The target is the toxin component of a toxin-antitoxin system from Actinomycetes.

Target sequence: MLTKVNKVEVKESAYKHGVSTIDLLHAVNTPIDVFPMDGYRIVIGAGTDGTLLEIGIRNQVIFHAMKARPKYLRRKR

Starting nanobody, numbered sequentially along the chain: QVQLQESGGGLVQAGGSLRLSCKASGITVSRYEMTWYRQAPGKERELVALIDYYGTTLTVDSVKGRFTISRDNVQNTVYLEMNNLKPEDTAVYYCNANPRYSPEQYWGQGTQVTVSS

The two are predicted to dock like this:
């Protein structure tokens, strides 16, 4: 199921790990890092409490959000 | 058992006002991100407004200035005050409770809002 938030679309799968709407929007609007993938990207940003989140985006559809996994926090590799 | 019960919907003429209520039992609304969604027939569900754990609100552009979300922690109830209603606001409005960093969401059954021209 797809939910509209203004011009952004968020898939129901993005809520699977309990990241709130306000936290995921904060993270994508203040990105710390972006990792290109095959057909999508991972945006690393902070939620409103400073927790680092990984946000999966395909085009303008957010399909994934969770606490950032360590592999995205180590840039030298 | 968690329940969210919406009320306050109905038929109203364009330019009119309604206040929707979402009364919660089994959870404390201040510990959840409480969201109003709406869905019109044949359309995707869309977020209308939310209020988070700290009382911070977000209202989408299409209803900004016309709709106000608020929370009453004593009554354990979330409200959506809808002013200057337009036919395009016609939809079923749903209350949602989303905990932080847990997969359990809760949904109300929805309340119909119909705005006639």
């Amino acid at each position: 199921m797809l939910t509209k938030v203004n011009k952004v679309e968020v898939k129901e799968s993005a809520y699977k790990h309990g990241v709130s709407t306000i936290d995921l929007l904060h993270a994508v609007n203040t990105p710390i890092d972006v990792f290109p993938m095959d057909g999508y990207r991972i945006v690393i940003g902070a939620g409103t409490d400073g927790t680092l989140l990984e946000i999966g985006i395909r085009n303008q559809v957010i399909f994934h959000a969770m606490k950032a996994r360590p592999k995205y926090l180590r840039r030298k590799r | 058992q968690v329940q969210l019960q919406e009320s306050g919907g109905g038929l109203v003429q364009a330019g009119g006002s309604l206040r929707l209520s979402c009364k919660a039992s089994g959870i404390t609304v201040s510990r959840y991100e409480m969201t109003w969604y709406r869905q019109a027939p044949g359309k995707e569900r869309e977020l209308v407004a939310l209020i988070d754990y700290y009382g911070t609100t977000l209202t989408v552009d299409s209803v900004k200035g016309r709709f106000t979300i608020s929370r009453d922690n004593v009554q354990n109830t979330v409200y959506l005050e809808m002013n200057n209603l337009k036919p395009e606001d016609t939809a079923v409005y749903y209350c949602n409770a989303n905990p932080r960093y847990s997969p359990e969401q809760y949904w109300g059954q929805g309340t119909q809002v119909t705005v006639s021209s």

All structures and outcomes below were computed by a predictive model, and none was measured.

## Variant 1

Following E33→L/Y53→F/Y101→L, predicted binding to the target was reduced. The model could not place this variant with confidence, so only the old contacts offered clues. Binder E33, in CDR1, had hydrogen-bonded to target S20 and the backbone of T21 and I22, which a leucine side chain cannot do. Binder Y101, in CDR3, had rested against target V19, T51, L53 and K67, while Y53 in CDR2 only grazed the target. The first two losses seemed likelier causes, but could not be separated.

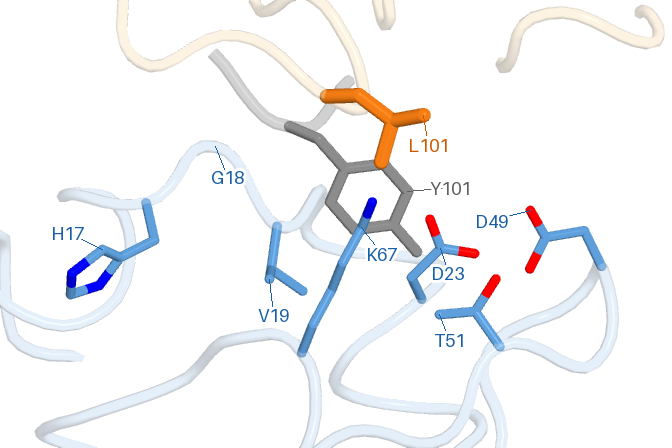
Y101→L laid onto the earlier pose near target V19, T51 and K67, with the old side chain gray, the new one orange and target residues blue. Throughout, dashed lines are the polar contacts of just the one model drawn; the description keeps to bonds found in a majority of the models.

## Variant 2

The R100→S variant was predicted to bind less strongly than the running best. Binder R100, in CDR3, had formed salt bridges with target D23 and D49 and a hydrogen bond to T48. Serine is short and uncharged, and no reliable pose emerged with it. This lone substitution suggested that the acidic patch needed a long, positive partner.

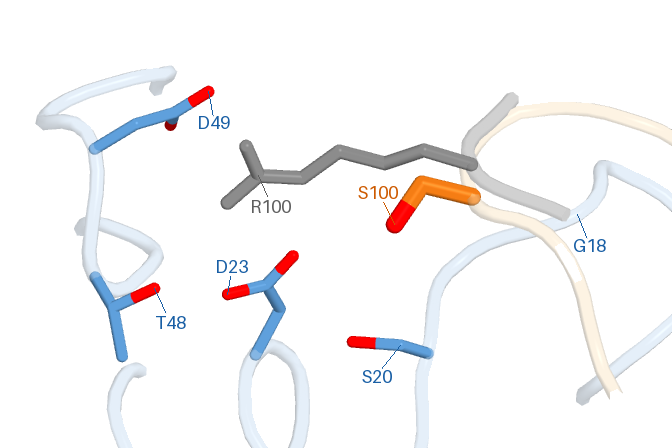
R100→S beside target D23, T48 and D49.

## Variant 3

The binder with L50→Q/Y53→F/S102→K was expected to bind about as avidly as the running best. In CDR2, Q50 traded leucine's packing on target T21 and I22 for a hydrogen bond to the T21 backbone, and F53 made no consistent contact. In CDR3, K102 formed backbone hydrogen bonds with target H17 and G18.

Elsewhere, binder E44 and L58 gained contacts with target M1 and V5, respectively, but E33 lost its hold on T21 and I22. Gains and losses may have cancelled, and the starting design remained the running best.

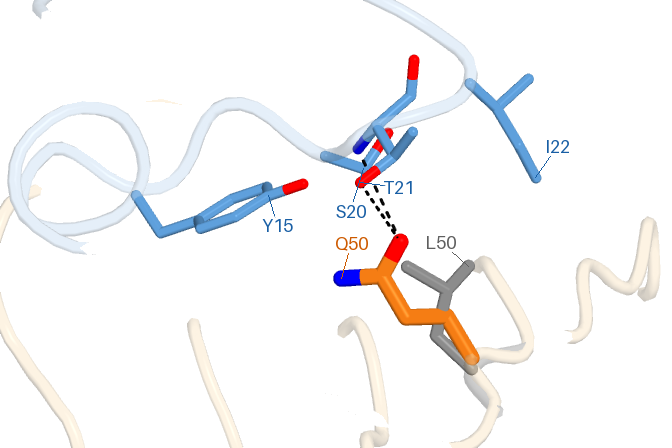
L50→Q near target T21 and I22, with the old binder laid onto the new pose.

## Variant 4

The complex between the target and the Y101→I/Q105→L variant was predicted to be less tight than that of the running best. Its geometry was uncertain. Binder Q105, in CDR3, had only brushed target Y15, so there was little contact to lose there. The likelier problem was at binder position 101, where a branched isoleucine may not have covered the surface spanned by tyrosine's flat ring.

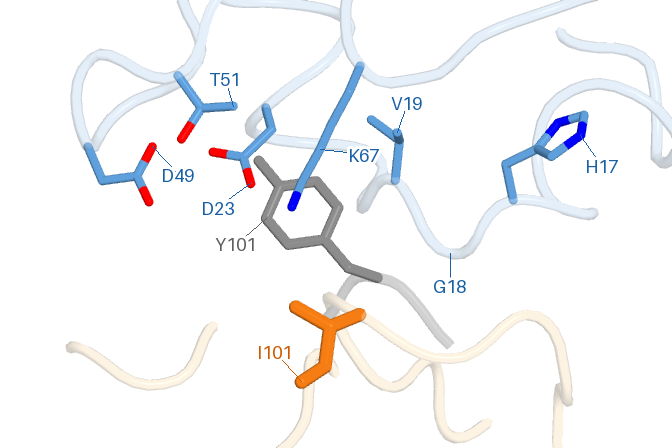
Y101→I beside target V19, T51 and K67.

## Variant 5

Variant Q105→R behaved in the model as a greatly improved binder. Where glutamine had skimmed target Y15, arginine packed against it and formed a salt bridge with target E12. These residues lie about one helical turn apart, which suits a long side chain able to lie along a ring and present a positive charge beyond it. Framework E44 of the binder also gained packing on target K4 and E9. With no other substitution involved, the gain could be credited to R105, which entered the running best.

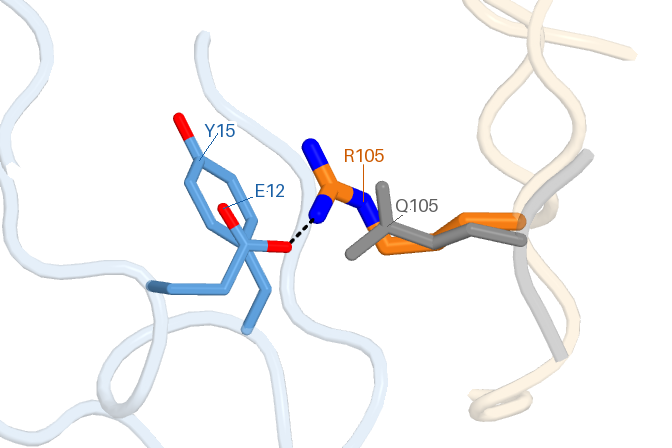
Q105→R beside target E12 and Y15.

## Variant 6

Status of D52→S/S102→I: predicted affinity improved over the running best. The substituted residues' own contacts did little to explain it. Binder position 52, in CDR2, grazed target I22 before and after, and I102 lay only lightly against target H17 and G18. Their neighbors gained more, with binder Y53 packing on target S20 and P103 on H17. The loops may have settled differently, though neither substitution could be credited alone. Both were carried forward alongside R105.

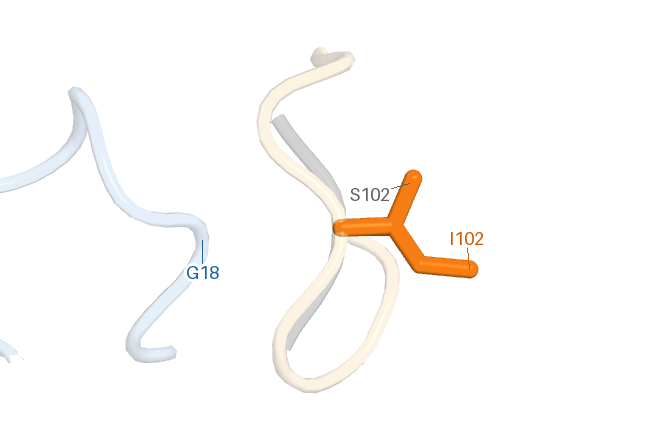
S102→I beside target G18.

## Variant 7

Following E33→H/Y101→D, predicted binding was sharply reduced. No dependable pose was found. Histidine has a different reach and bonding geometry from binder E33, whose carboxylate had engaged target T21 and the I22 backbone. Aspartate removed the ring of binder Y101 and would put a negative charge near target D49, to which the tyrosine had hydrogen-bonded in the running best. Either substitution could have been responsible.

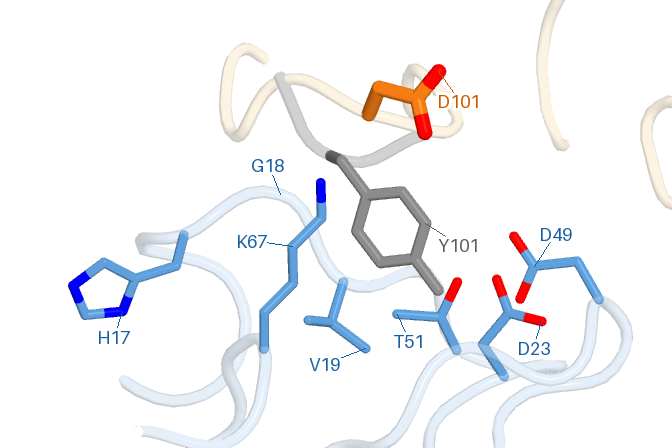
Y101→D laid onto the earlier pose near target V19, D23, D49 and K67.

## Variant 8

The Y53→I/Y101→F variant was computed to bind about as strongly as the running best. Binder F101 lost the hydrogen bond to target D49 but kept the packing on V19, T51, L53 and K67 and the backbone bond with G18. This suggested that the ring mattered more than its hydroxyl.

Binder I53 gave up tyrosine's contacts with target S20, and R100 loosened from T48 and D49. Binder S52 and T56 took over from L58 in packing on target I22. Neither substitution was kept.

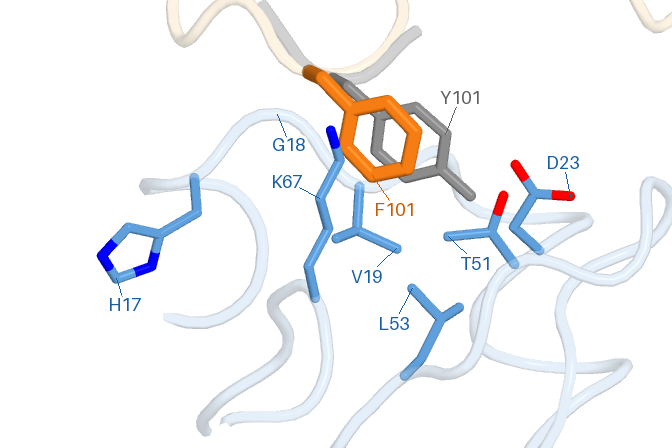
Y101→F beside target V19, T51, L53 and K67.

## Variant 9

The binder with E33→L/Y53→S/L58→P was expected to bind far less avidly than the running best. The model did not settle on a pose. Leucine again removed the side chain with which binder E33 accepted hydrogen bonds from the target. Proline replaced binder L58, a CDR2 residue packed on target I22, and might also have distorted the backbone. The shortening of binder Y53 was less suspect, since variant 8 had tolerated losing its contacts with target S20.

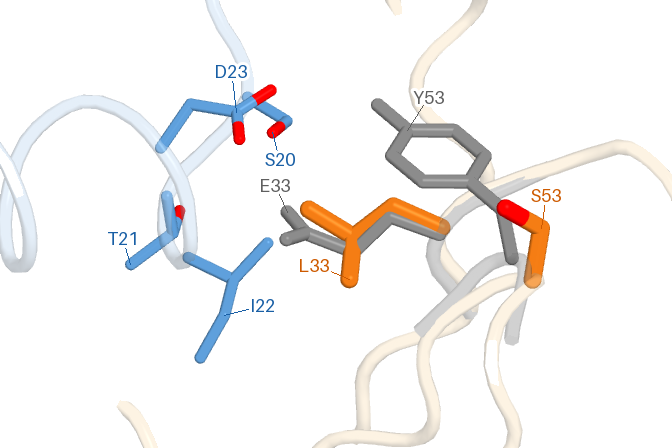
E33→L and Y53→S laid onto the earlier pose near target S20, T21, I22 and D23.

## Variant 10

The complex between the target and the P99→G/P103→E variant was predicted to be much weaker than that of the running best. It could not be modelled confidently. Binder P99 had just reached target G18 and P103 had packed on H17, rather little contact for so large an effect. Proline restricts the backbone, however, and glycine frees it. Removing both prolines may have unsettled the CDR3 loop that presented R100 and Y101.

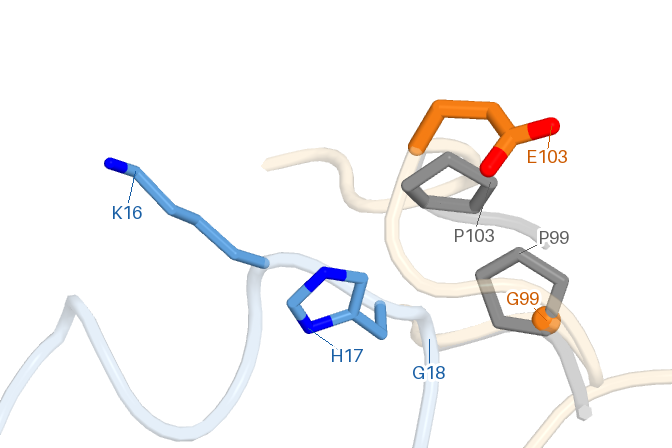
P99→G and P103→E laid onto the earlier pose near target K16, H17 and G18.

## Variant 11

Variant I102→V behaved in the model as a binder roughly equivalent to the running best. Valine is branched like isoleucine but one carbon smaller, and it skimmed target H17 and G18 in the same way. Binder P103 lost its packing on target H17 at no evident cost, so that contact appeared dispensable. The running best kept I102.

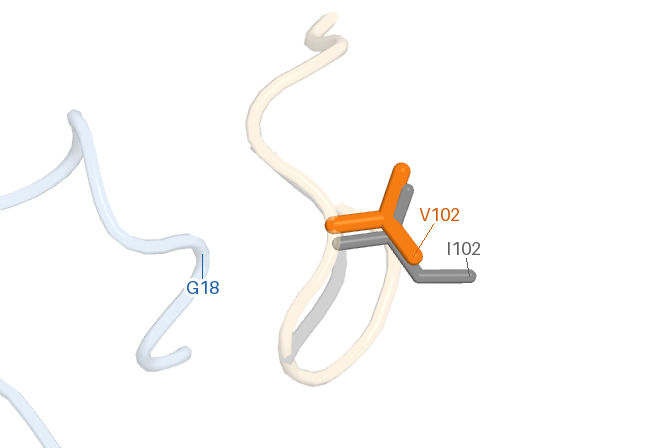
I102→V beside target G18.

## Variant 12

Status of L58→F/P103→D: predicted affinity greatly diminished versus the running best. Binder F58 packed on target L25 instead of I22, and D103 lost steady contact with the target. Binder R100 also lost its hydrogen bond to target T48, and Y101 its packing on T51 and L53. As in variant 10, replacing P103 with an acidic residue may have disturbed CDR3, although the bulkier F58 could also have shifted the binder.

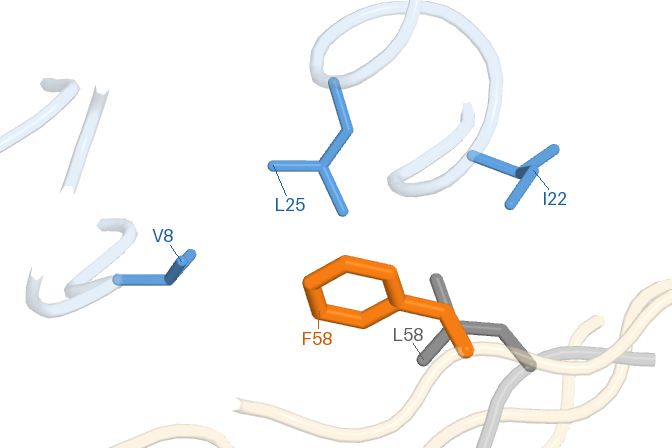
L58→F beside target V8, I22 and L25.

## Variant 13

Following L58→K/N98→Q/R105→E, predicted binding fell steeply. No trustworthy pose remained. The clearest chemical conflict was at binder position 105, where glutamate would face the like charge of target E12 in place of a salt bridge. Binder L58 had packed on target I22, and N98, in CDR3, on S20. Whether their replacements helped or hurt could not be read from this combination.

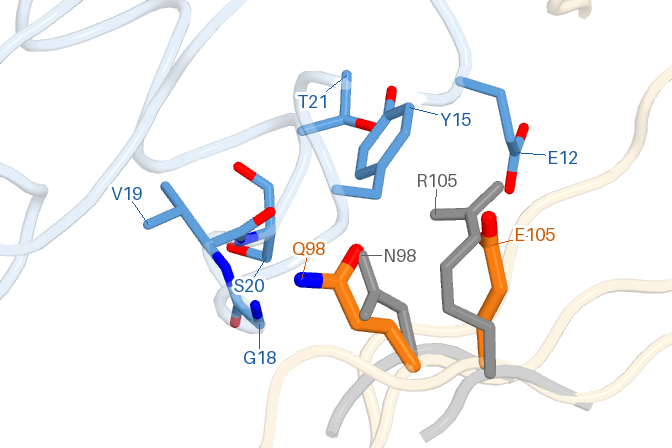
R105→E and N98→Q laid onto the earlier pose near target E12, Y15, V19 and S20.

## Variant 14

The Y101→S/I102→H/R105→K variant was predicted to bind far less strongly than the running best. Its placement was unresolved. Serine could not have filled the space left by the ring of binder Y101, while position 102 had little target contact to lose. Lysine kept the charge at binder position 105 but lacked arginine's reach and flat tip. With Y101 also gone, this was no fair test of lysine as a partner for target E12.

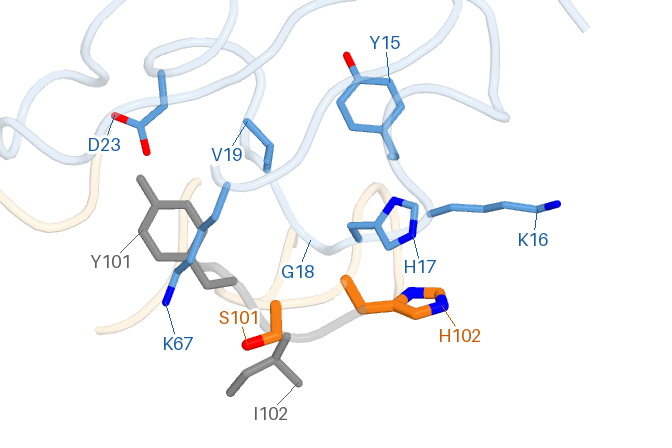
Y101→S and I102→H laid onto the earlier pose near target H17, G18, V19 and K67.

## Variant 15

The binder with S52→N/N98→T was expected to bind less avidly than the running best. Binder N52 grazed target I22 much as serine had, but T98 only brushed target S20, on which asparagine had packed. The packing of binder Y53 on target S20 and of P103 on H17 also disappeared. Threonine may have been too short for position 98, though the return to an aspartate-sized residue at 52 could have contributed.

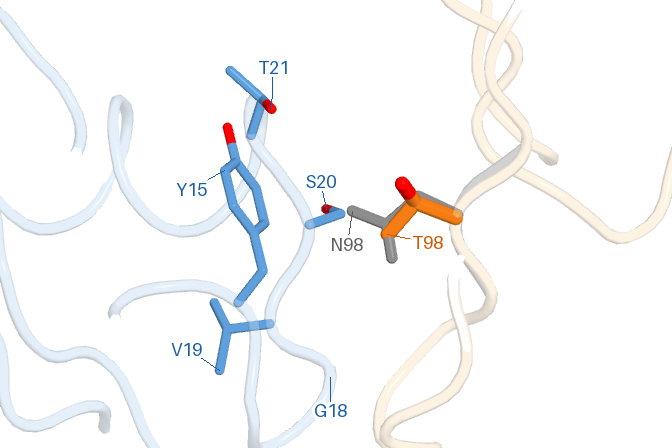
N98→T beside target G18, V19 and S20.

## Variant 16

The complex between the target and the L50→M/R105→S variant was predicted to be far less tight than that of the running best. Binder M50 preserved leucine's packing on target T21 and I22, whereas S105 lost both the salt bridge to E12 and the packing on Y15. That loss was the likeliest cause, mirroring variant 5. Binder E44 also left target E9, and E33 shifted from T21 toward I22, so methionine could not be wholly cleared.

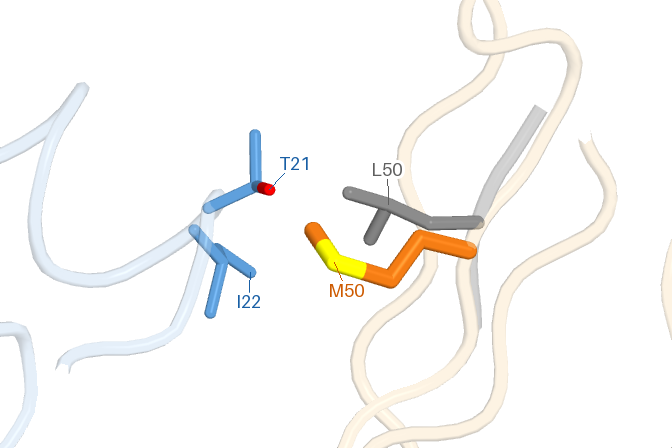
L50→M beside target T21 and I22.

## Variant 17

Variant S52→R/R100→F behaved in the model as a severely compromised binder. No credible pose was obtained. Phenylalanine offered bulk at binder position 100 but no charge for target D23 and D49, consistent with the lesson of variant 2. Arginine at binder position 52 may also have crowded the region around target I22, which serine had only lightly touched.

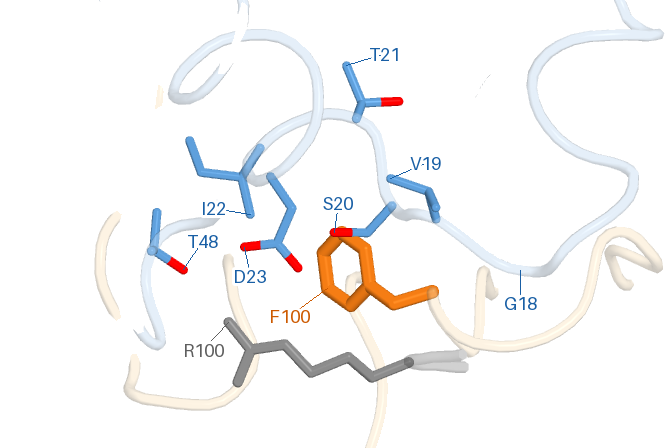
R100→F laid onto the earlier pose near target S20, D23 and T48.

## Variant 18

Status of E33→T/R105→W: predicted affinity markedly diminished versus the running best. The binder's position was again uncertain. Threonine is polar but probably too short to reproduce the bonds from binder E33 to the backbone of target T21 and I22. Tryptophan might pack on target Y15 but cannot form a salt bridge with E12. Both losses could have contributed.

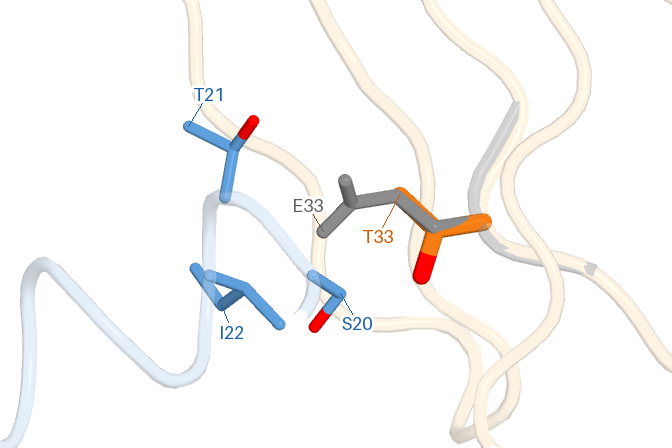
E33→T laid onto the earlier pose near target S20, T21 and I22.

## Variant 19

Following Y53→D/N98→Q/P99→K, predicted binding was enhanced. Binder Q98, one carbon longer than asparagine, exchanged packing on target S20 for hydrogen bonds to the backbone of G18 and V19. Binder K99 grazed target G18 as proline had, and D53 made no lasting contact. Binder S52 and T56 replaced L58 on target I22, while R100 lost its bond to T48 and P103 its packing on H17.

The new bonds from Q98 offered the most direct explanation, although no variant isolated them. The result also showed that binder P99 was replaceable. All three substitutions were kept.

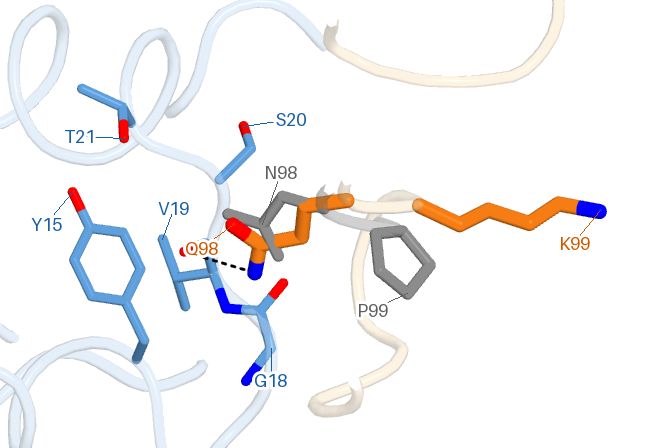
N98→Q and P99→K beside target G18, V19 and S20.

## The design overall

Variant 19 was the best overall, carrying D52→S/Y53→D/N98→Q/P99→K/S102→I/Q105→R. It had a confidently modelled interface and was predicted to bind far better than the starting design.

Final sequence: QVQLQESGGGLVQAGGSLRLSCKASGITVSRYEMTWYRQAPGKERELVALISDYGTTLTVDSVKGRFTISRDNVQNTVYLEMNNLKPEDTAVYYCNAQKRYIPERYWGQGTQVTVSS

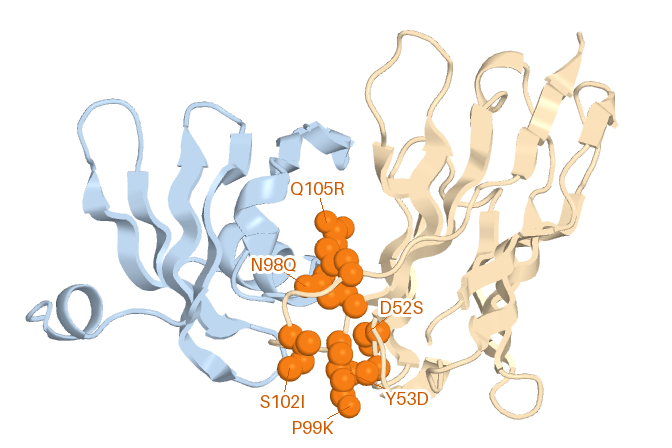
The whole final complex, with the target pale blue, the binder pale orange and side chains that differ from the start shown as orange spheres.

## What this target wants from a binder

The predictions favored positive side chains at two acidic sites: binder R100 against target D23 and D49, and R105 against E12, with packing on Y15. Both were supported by single substitutions. They also favored an aromatic ring at binder position 101, tyrosine or phenylalanine, over target V19, T51, L53 and K67.

Along target G18 to I22, the model favored side chains able to reach the backbone, namely binder E33 and probably Q98. Every variant replacing E33 fared worse, though each carried other substitutions. Binder L50, S52 and T56 packed around target I22, and Y54 hydrogen-bonded to T48. The framework supplied another contact area, with binder Y37, E44 to L47, V60 and D61 lying along target M1 to N6, and R45 and L47 making backbone bonds with K4. None of these framework residues was varied.

Binder positions 53 and 102 accepted varied side chains. The predictions argued against losing either arginine's charge, placing an acid opposite target E12, or replacing E33 or the ring at 101. More tentatively, they disfavored exchanging binder P103 for an acidic residue.